# Substitutions in a nanobody against YciH

The target is the stress response translation initiation inhibitor YciH from a Thermoproteota archaeon: MGGEFLNSGSEEDIFSIGEILESLDKEQRKIKIRSEKRKFGKDVTVIEGISEESAPEITKHLKSKLACGGTYKNGRIELQGAHKLAVKQILQSLGYPEENIILVD

The starting binder is a nanobody: QVKLEESGGGLVQAGGSLRLSCAASGRTFSLYNMGWFRQTPGKERELVAAILASSGGTHYADSVKGRFTISRDNAKSTVYLQMNSLKPEDTAVYYCAAKLPGIPGAYWGPGTQVTVSS

Computed backbone of the complex, before any changes:
């Protein structure tokens, strides 16, 4: 019988198809982080490449860790302030490899 | 929802080849990361190969590198596993799986038996 939905958090269930495929996605996903200047010289940090499905949770996490405002819109995460290097470090802690996170000027 | 159905399994002699197909039904196939897993009785299911939706990148278990090739055809909503230089150790039920990045859970098919005789 196929088509079963797997959602296991047990350490004894090391055969988690979803977790394996999720990890592989993170290992190959390319992420770009850039700075933008807005009205009155305000800095904004823009993140591209996060899946649309993951973006709400990642935005919430970034806002919490950086104590800043932010939103996900138009395929991008936007954060108030200049956080380019800090965002890179936080994304690495979430499983995104450094070599796949590109800082863009 | 995605429903998956594998085909192409069978009995083959060592050194032979098989091509597995996995037909997907449902919307937005192109967004799913796809993988082939296999399981022998009494053992846990293991990853064989994966192909990612966003990058097209592939990943292979060490035991199959150079022998197996995963590919996908988004127009036909189908994933393939070309298996060459088959060994008796490749004998297993092969399962196709699908995962949306960032969404808990995965889908898989009923599996297809591959038996490699020496």
């Amino acid at each position: 019988m196929g088509g079963e939905f797997l959602n296991s958090g047990s350490e004894e269930d090391i055969f988690s198809i979803g977790e394996i495929l999720e990890s592989l996605d993170k290992e190959q996903r390319k992420i770009k982080i850039r700075s933008e200047k807005r009205k009155f010289g305000k800095d904004v940090t823009v993140i591209e490449g996060i899946s649309e499905e993951s973006a709400p949770e990642i935005t919430k996490h970034l806002k919490s860790k950086l104590a800043c405002g932010g939103t996900y819109k138009n395929g991008r995460i936007e954060l108030q302030g200049a956080h380019k290097l800090a965002v890179k470090q936080i994304l690495q802690s979430l499983g995104y490899p450094e070599e796949n996170i590109i800082l863009v000027d | 929802q995605v429903k998956l159905e594998e085909s192409g399994g069978g009995l083959v002699q060592a050194g032979g080849s098989l091509r597995l197909s996995c037909a997907a039904s449902g919307r937005t196939f192109s967004l799913y990361n796809m993988g082939w897993f296999r399981q022998t009785p009494g053992k846990e299911r293991e990853l064989v190969a994966a192909i990612l939706a966003s990058s097209g990148g592939t990943h292979y278990a060490d035991s199959v590198k150079g022998r197996f090739t995963i590919s996908r055809d988004n127009a036909k909503s189908t994933v393939y596993l070309q298996m060459n230089s088959l060994k008796p150790e490749d004998t297993a039920v092969y399962y196709c799986a699908a995962k949306l990045p960032g969404i808990p859970g995965a889908y898989w098919g009923p599996g297809t038996q591959v038996t490699v005789s020496s």

The site centers on a helical stretch of the target, where hydrophobic Ile17, Ile20, Leu21 and Leu24 lie beside Glu22, Asp25 and Gln28. Target loops add Arg29, Glu52 and Glu53. Numbering runs sequentially along each chain, without an antibody scheme. All structures and binding changes here are computed predictions, unconfirmed by measurement.

## L31R + P104R

Problem: Binder Leu31 in CDR1 grazes target Glu53, and Pro104 in CDR3 grazes target Phe5. What happens when both become arginine?

Solution: The mutant is expected to enhance affinity and becomes the running best. Arg31 packs against target Glu52 and forms salt bridges with it and Glu53, while Arg104 only brushes target Glu4. Charge pairing at 31 is a plausible reason, although neither substitution is tested alone.

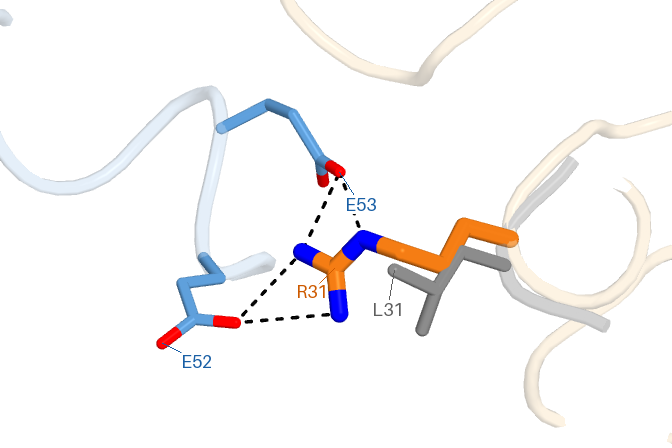
L31R is shown with the old side chain gray, the new one orange, and target Glu52 and Glu53 blue. These views use one predicted model apiece and draw its polar contacts as dashes; the text counts only contacts that most of the models share.

## R31L + L52T

Problem: Binder Arg31 pairs with target Glu52 and Glu53, while Leu52 in CDR2 rests on target Leu24, Asp25 and Gln28. How do leucine and threonine compare?

Solution: They are expected to reduce affinity sharply, and no reliable pose emerges. Losing both salt bridges and nonpolar coverage of the helix may explain it.

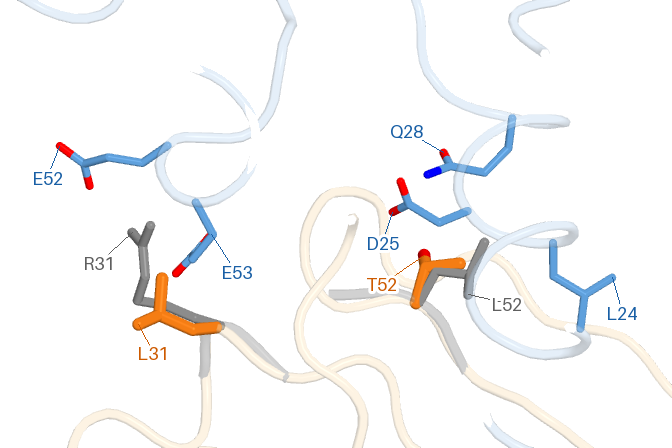
R31L + L52T is overlaid on the earlier pose beside target Leu24, Asp25, Gln28, Glu52 and Glu53.

## N33D + L52T

Problem: Binder Asn33 hydrogen-bonds to target Asp25, which binder Leu52 also touches. What follows from aspartate at 33 and threonine at 52?

Solution: A large reduction in affinity is expected, with the binder's placement uncertain. Asp33 probably repels target Asp25, and threonine offers less packing surface.

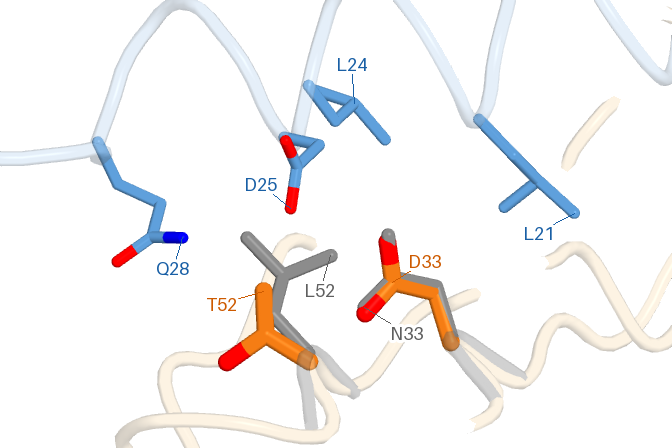
N33D + L52T is overlaid on the earlier pose beside target Leu21, Leu24, Asp25 and Gln28.

## R31K + S55N

Problem: Binder Arg31 bridges two target glutamates, and Ser55 in CDR2 skims target Gln28. What do lysine and asparagine change?

Solution: Affinity is expected to stay about the same, so the running best stands. Lys31 keeps only the salt bridge to target Glu53, Asn55 hydrogen-bonds to target Gln28, and binder Tyr107 leaves target Gly3. The gains and losses may cancel.

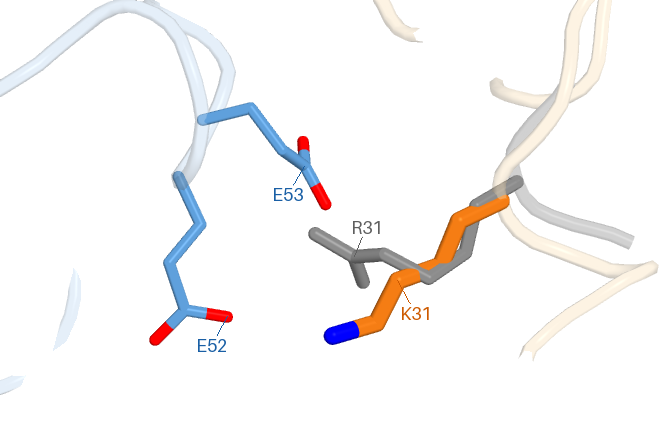
R31K appears with target Glu52 and Glu53.

## R31Y + M34I

Problem: In CDR1, binder Arg31 meets the target's acidic loop, and Met34 scarcely reaches target Leu21. How do tyrosine and isoleucine fare?

Solution: This pair is expected to reduce affinity. Tyr31 finds no lasting contact, Ile34 remains marginal, and binder Tyr107 loses target Gly3. The missing positive charge is the likeliest cause.

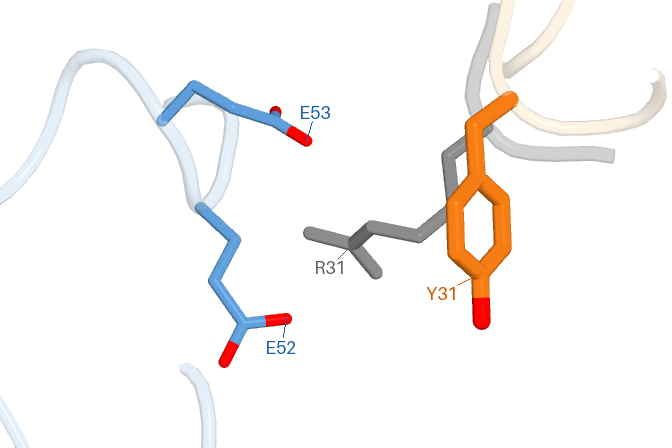
R31Y is drawn beside target Glu52 and Glu53.

## G102R + Y107A

Problem: In CDR3, the backbone of binder Gly102 hydrogen-bonds to target Glu22, and Tyr107 lies against target Gly3. What do arginine and alanine do here?

Solution: The mutant is expected to reduce affinity greatly and yields no dependable pose. The loop may need glycine's small size or flexibility, though removing the tyrosine ring could also matter.

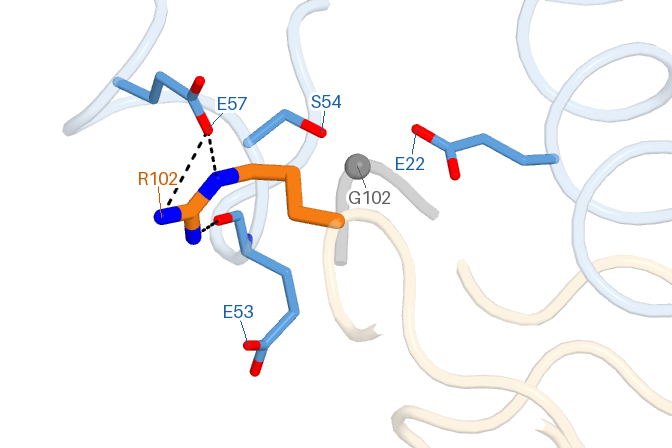
G102R appears with target Glu22, Glu53, Ser54 and Glu57.

## A50Y + H59E

Problem: In CDR2, binder Ala50 lightly touches target Leu21 and Leu24, and binder His59 leans on the latter. What if they become tyrosine and glutamate?

Solution: Expected affinity falls steeply, and the binding geometry is unresolved. Tyrosine may crowd the helix, while glutamate would put a charge against a hydrophobic residue on an already acidic surface.

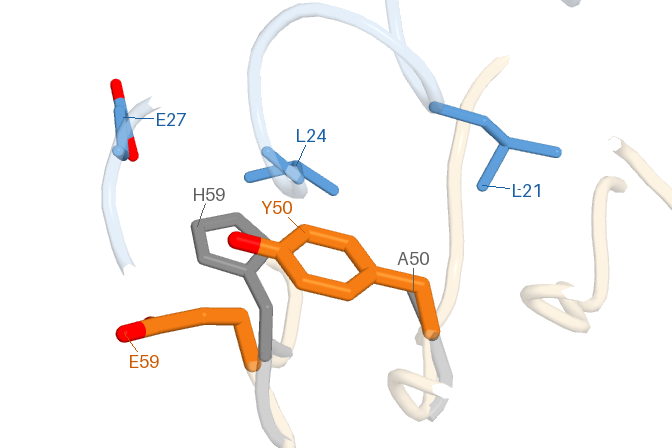
A50Y + H59E is overlaid on the earlier pose beside target Leu21, Leu24 and Glu27.

## R31F + N33D

Problem: Binder Arg31 pairs with target Glu52 and Glu53, and binder Asn33 bonds to target Asp25. How does CDR1 respond to phenylalanine and aspartate?

Solution: Together they are expected to reduce affinity severely, leaving no trustworthy pose. Removing a positive charge while adding a negative one probably suits this acidic patch poorly.

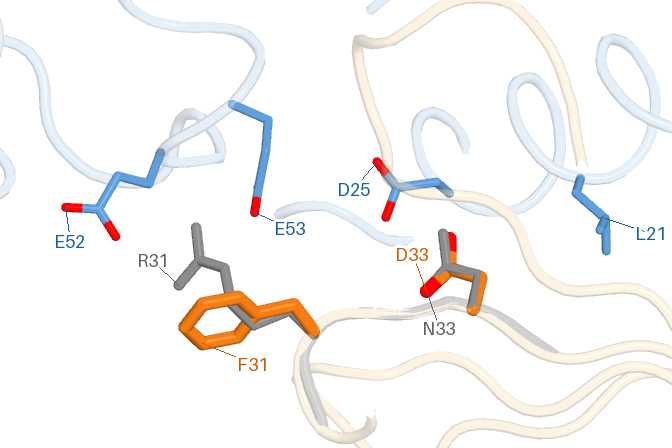
R31F + N33D is overlaid on the earlier pose beside target Leu21, Asp25, Glu52 and Glu53.

## S54D + G57N

Problem: In CDR2, binder Ser54 grazes target Arg29, and binder Gly57 has no consistent partner. What comes of aspartate and asparagine?

Solution: The pair is expected to enhance affinity and joins the running best. Asp54 packs against target Arg29 and forms a salt bridge, the likely benefit, while Asn57 brushes target Gln28. Elsewhere, binder Gly102 gains a backbone hydrogen bond to target Ser54, binder Arg31 loses its bridge to target Glu52, and binder Leu52 leaves target Asp25.

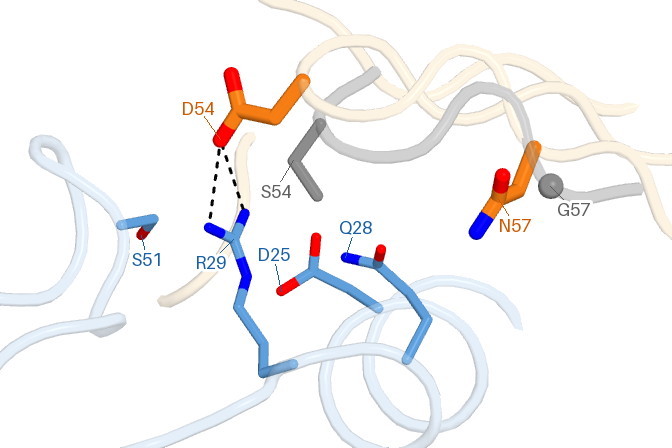
S54D + G57N appears with target Asp25, Gln28, Arg29 and Ser51.

## L52F

Problem: Binder Leu52 now covers target Leu24 and Gln28. How does phenylalanine compare?

Solution: This single substitution is expected to enhance affinity and is carried forward. Phe52 spans target Leu24, Asp25 and Gln28, suggesting that a broad ring fits this helix face better. Binder Leu47 also reaches target Leu24, although binder Pro101 loses target Asp25.

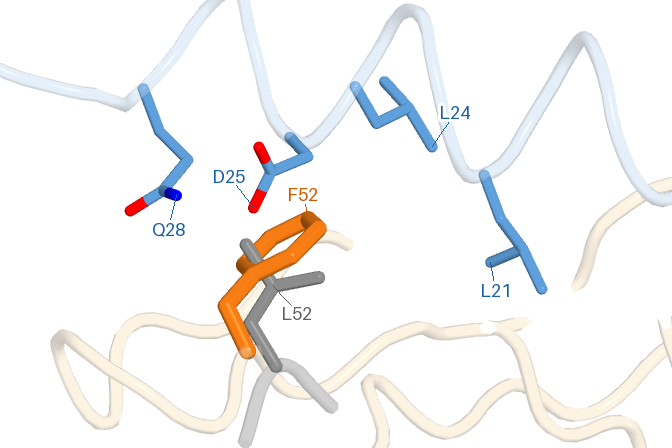
L52F is drawn beside target Leu21, Leu24, Asp25 and Gln28.

## F52I + A106L

Problem: Binder Phe52 lies across the helix, while Ala106 in CDR3 skims target Phe5, Ile17 and Gly18. What do isoleucine and leucine bring?

Solution: They are expected to reduce affinity greatly. Ile52 touches the same residues as the ring, and Leu106 packs against target Ile17 and Gly18. Binder Pro101 regains target Asp25, while binder Leu47 loses target Leu24. These contacts do not explain so large a drop.

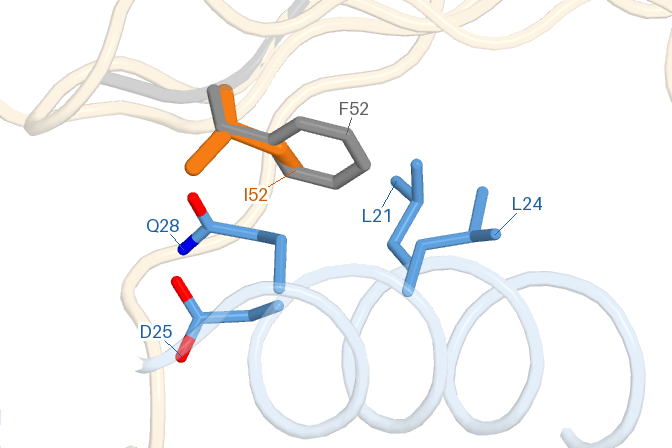
F52I appears with target Leu21, Leu24, Asp25 and Gln28.

## D54I

Problem: Binder Asp54 packs and pairs with target Arg29. What happens with isoleucine?

Solution: The substitution is expected to reduce affinity. Ile54 makes no stable contact, and because it is the only change, the result supports a real role for the modelled salt bridge.

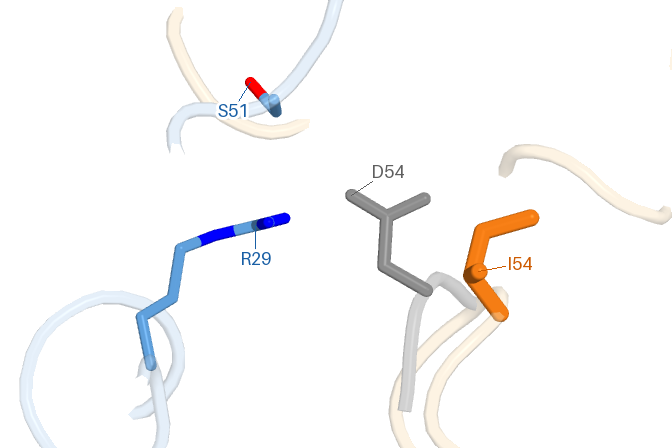
D54I is drawn beside target Arg29 and Ser51.

## R31N + A106H

Problem: Binder Arg31 retains a salt bridge to target Glu53, and binder Ala106 hardly touches the helix. How do asparagine and histidine perform?

Solution: Reduced affinity is expected. His106 packs against target Ile14, Ile17 and Gly18 and hydrogen-bonds to the Ile14 backbone. However, Asn31 only grazes target Glu53, and binder Asp54 loses its packing against target Arg29. The lost charge pair may outweigh the added contacts.

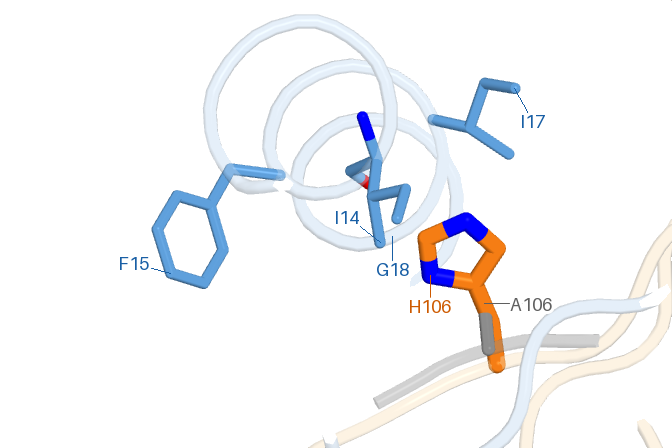
A106H appears with target Ile14, Phe15, Ile17 and Gly18.

## N33K + P101S

Problem: Binder Asn33 bonds to target Asp25, while Pro101 in CDR3 rests on target Ser51 and makes a backbone hydrogen bond to target Ser54. What follows from lysine and serine?

Solution: The mutant is expected to reduce affinity sharply. Lys33 forms salt bridges with target Glu22, Asp25 and Glu53, and Ser101 hydrogen-bonds to target Glu22, Glu53 and Ser54. Yet the pose shifts: despite new CDR2 contacts, binder Arg31 and Lys99 lose their bridges to target Glu53 and Glu22. The new lysine may compete for these partners, and losing proline may loosen the loop.

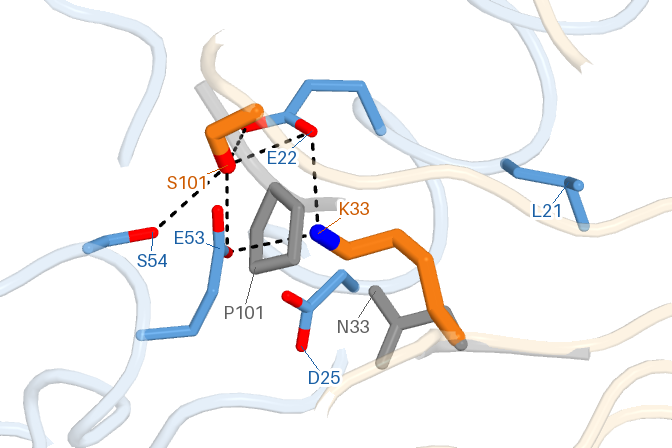
N33K + P101S appears with target Leu21, Glu22, Asp25, Glu53 and Ser54, the old binder overlaid on the new pose.

## F52Y + Y107K

Problem: Binder Phe52 covers target Leu24, Asp25 and Gln28, and binder Tyr107 now just brushes target Phe5. What do tyrosine and lysine change?

Solution: Affinity is expected to decline. Tyr52 keeps the same partners, but Lys107 has no steady one. The pose moves, separating binder Leu47 from target Leu24 and binder Lys99 from target Gly18. Either substitution could be responsible.

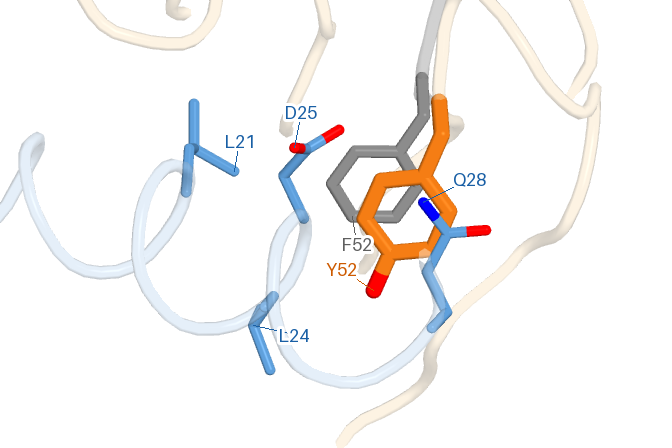
F52Y is drawn beside target Leu21, Leu24, Asp25 and Gln28.

## A106R + Y107I

Problem: Binder Ala106 grazes target Phe5, Ile17 and Gly18, and binder Tyr107 also skims that phenylalanine. How do arginine and isoleucine fare?

Solution: They are expected to reduce affinity. Arg106 packs and forms a salt bridge with target Glu19, while Ile107 makes no lasting contact. The binder shifts and its Leu47 leaves target Leu24, so the bridge may come at the cost of overall fit.

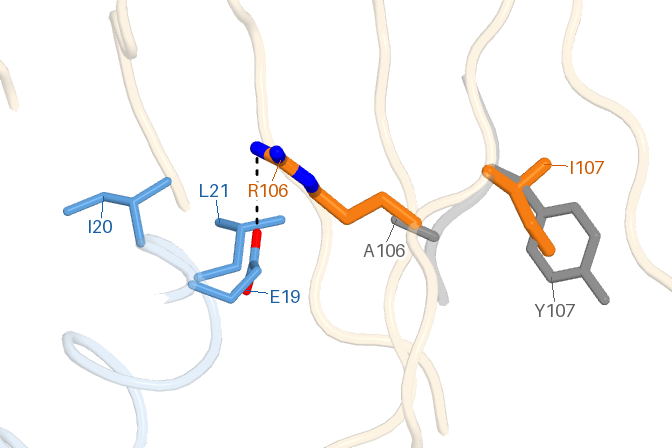
A106R + Y107I appears with target Glu19, Ile20 and Leu21, the old binder overlaid on the new pose.

## What this target wants

The overall best, expected to have far higher affinity than the start, carries L31R + L52F + S54D + G57N + P104R: QVKLEESGGGLVQAGGSLRLSCAASGRTFSRYNMGWFRQTPGKERELVAAIFADSGNTHYADSVKGRFTISRDNAKSTVYLQMNSLKPEDTAVYYCAAKLPGIRGAYWGPGTQVTVSS

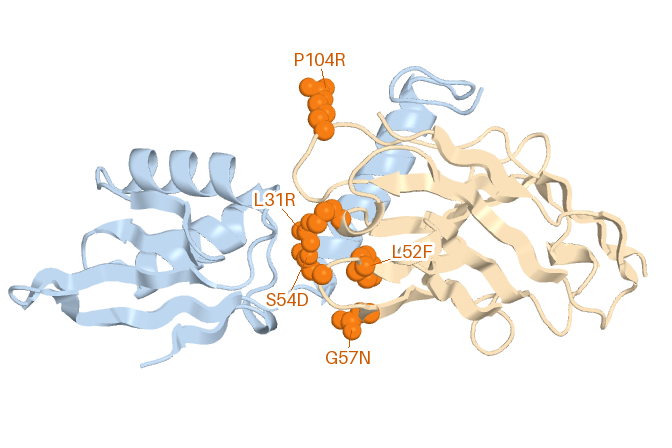
The final complex shows the target pale blue, the binder pale orange, and the substituted side chains as orange spheres.

The predictions favor nonpolar coverage of the target helix, supplied by binder framework residues Phe37, Leu47 and Trp108 together with Phe52 and His59 in CDR2. Around this core they favor matched charges: a positive side chain at binder 31 for target Glu53, binder Lys99 for target Glu22, and aspartate at binder 54 for target Arg29. Neutral polar groups complete the modelled interface, with binder Asn33 bonding to target Asp25, binder Ser55 and Asn57 to target Gln28, and the backbone of binder Pro101 and Gly102 to target Ser54.

The predictions disfavor isoleucine at binder 54. On the weaker evidence of paired substitutions, they also disfavor an uncharged residue at 31, either charge at 33, threonine, isoleucine or tyrosine at 52, bulk at 50 or 106, glutamate at 59, and replacing Pro101, Gly102 or Tyr107. Added contacts seem most useful when they preserve the existing pose.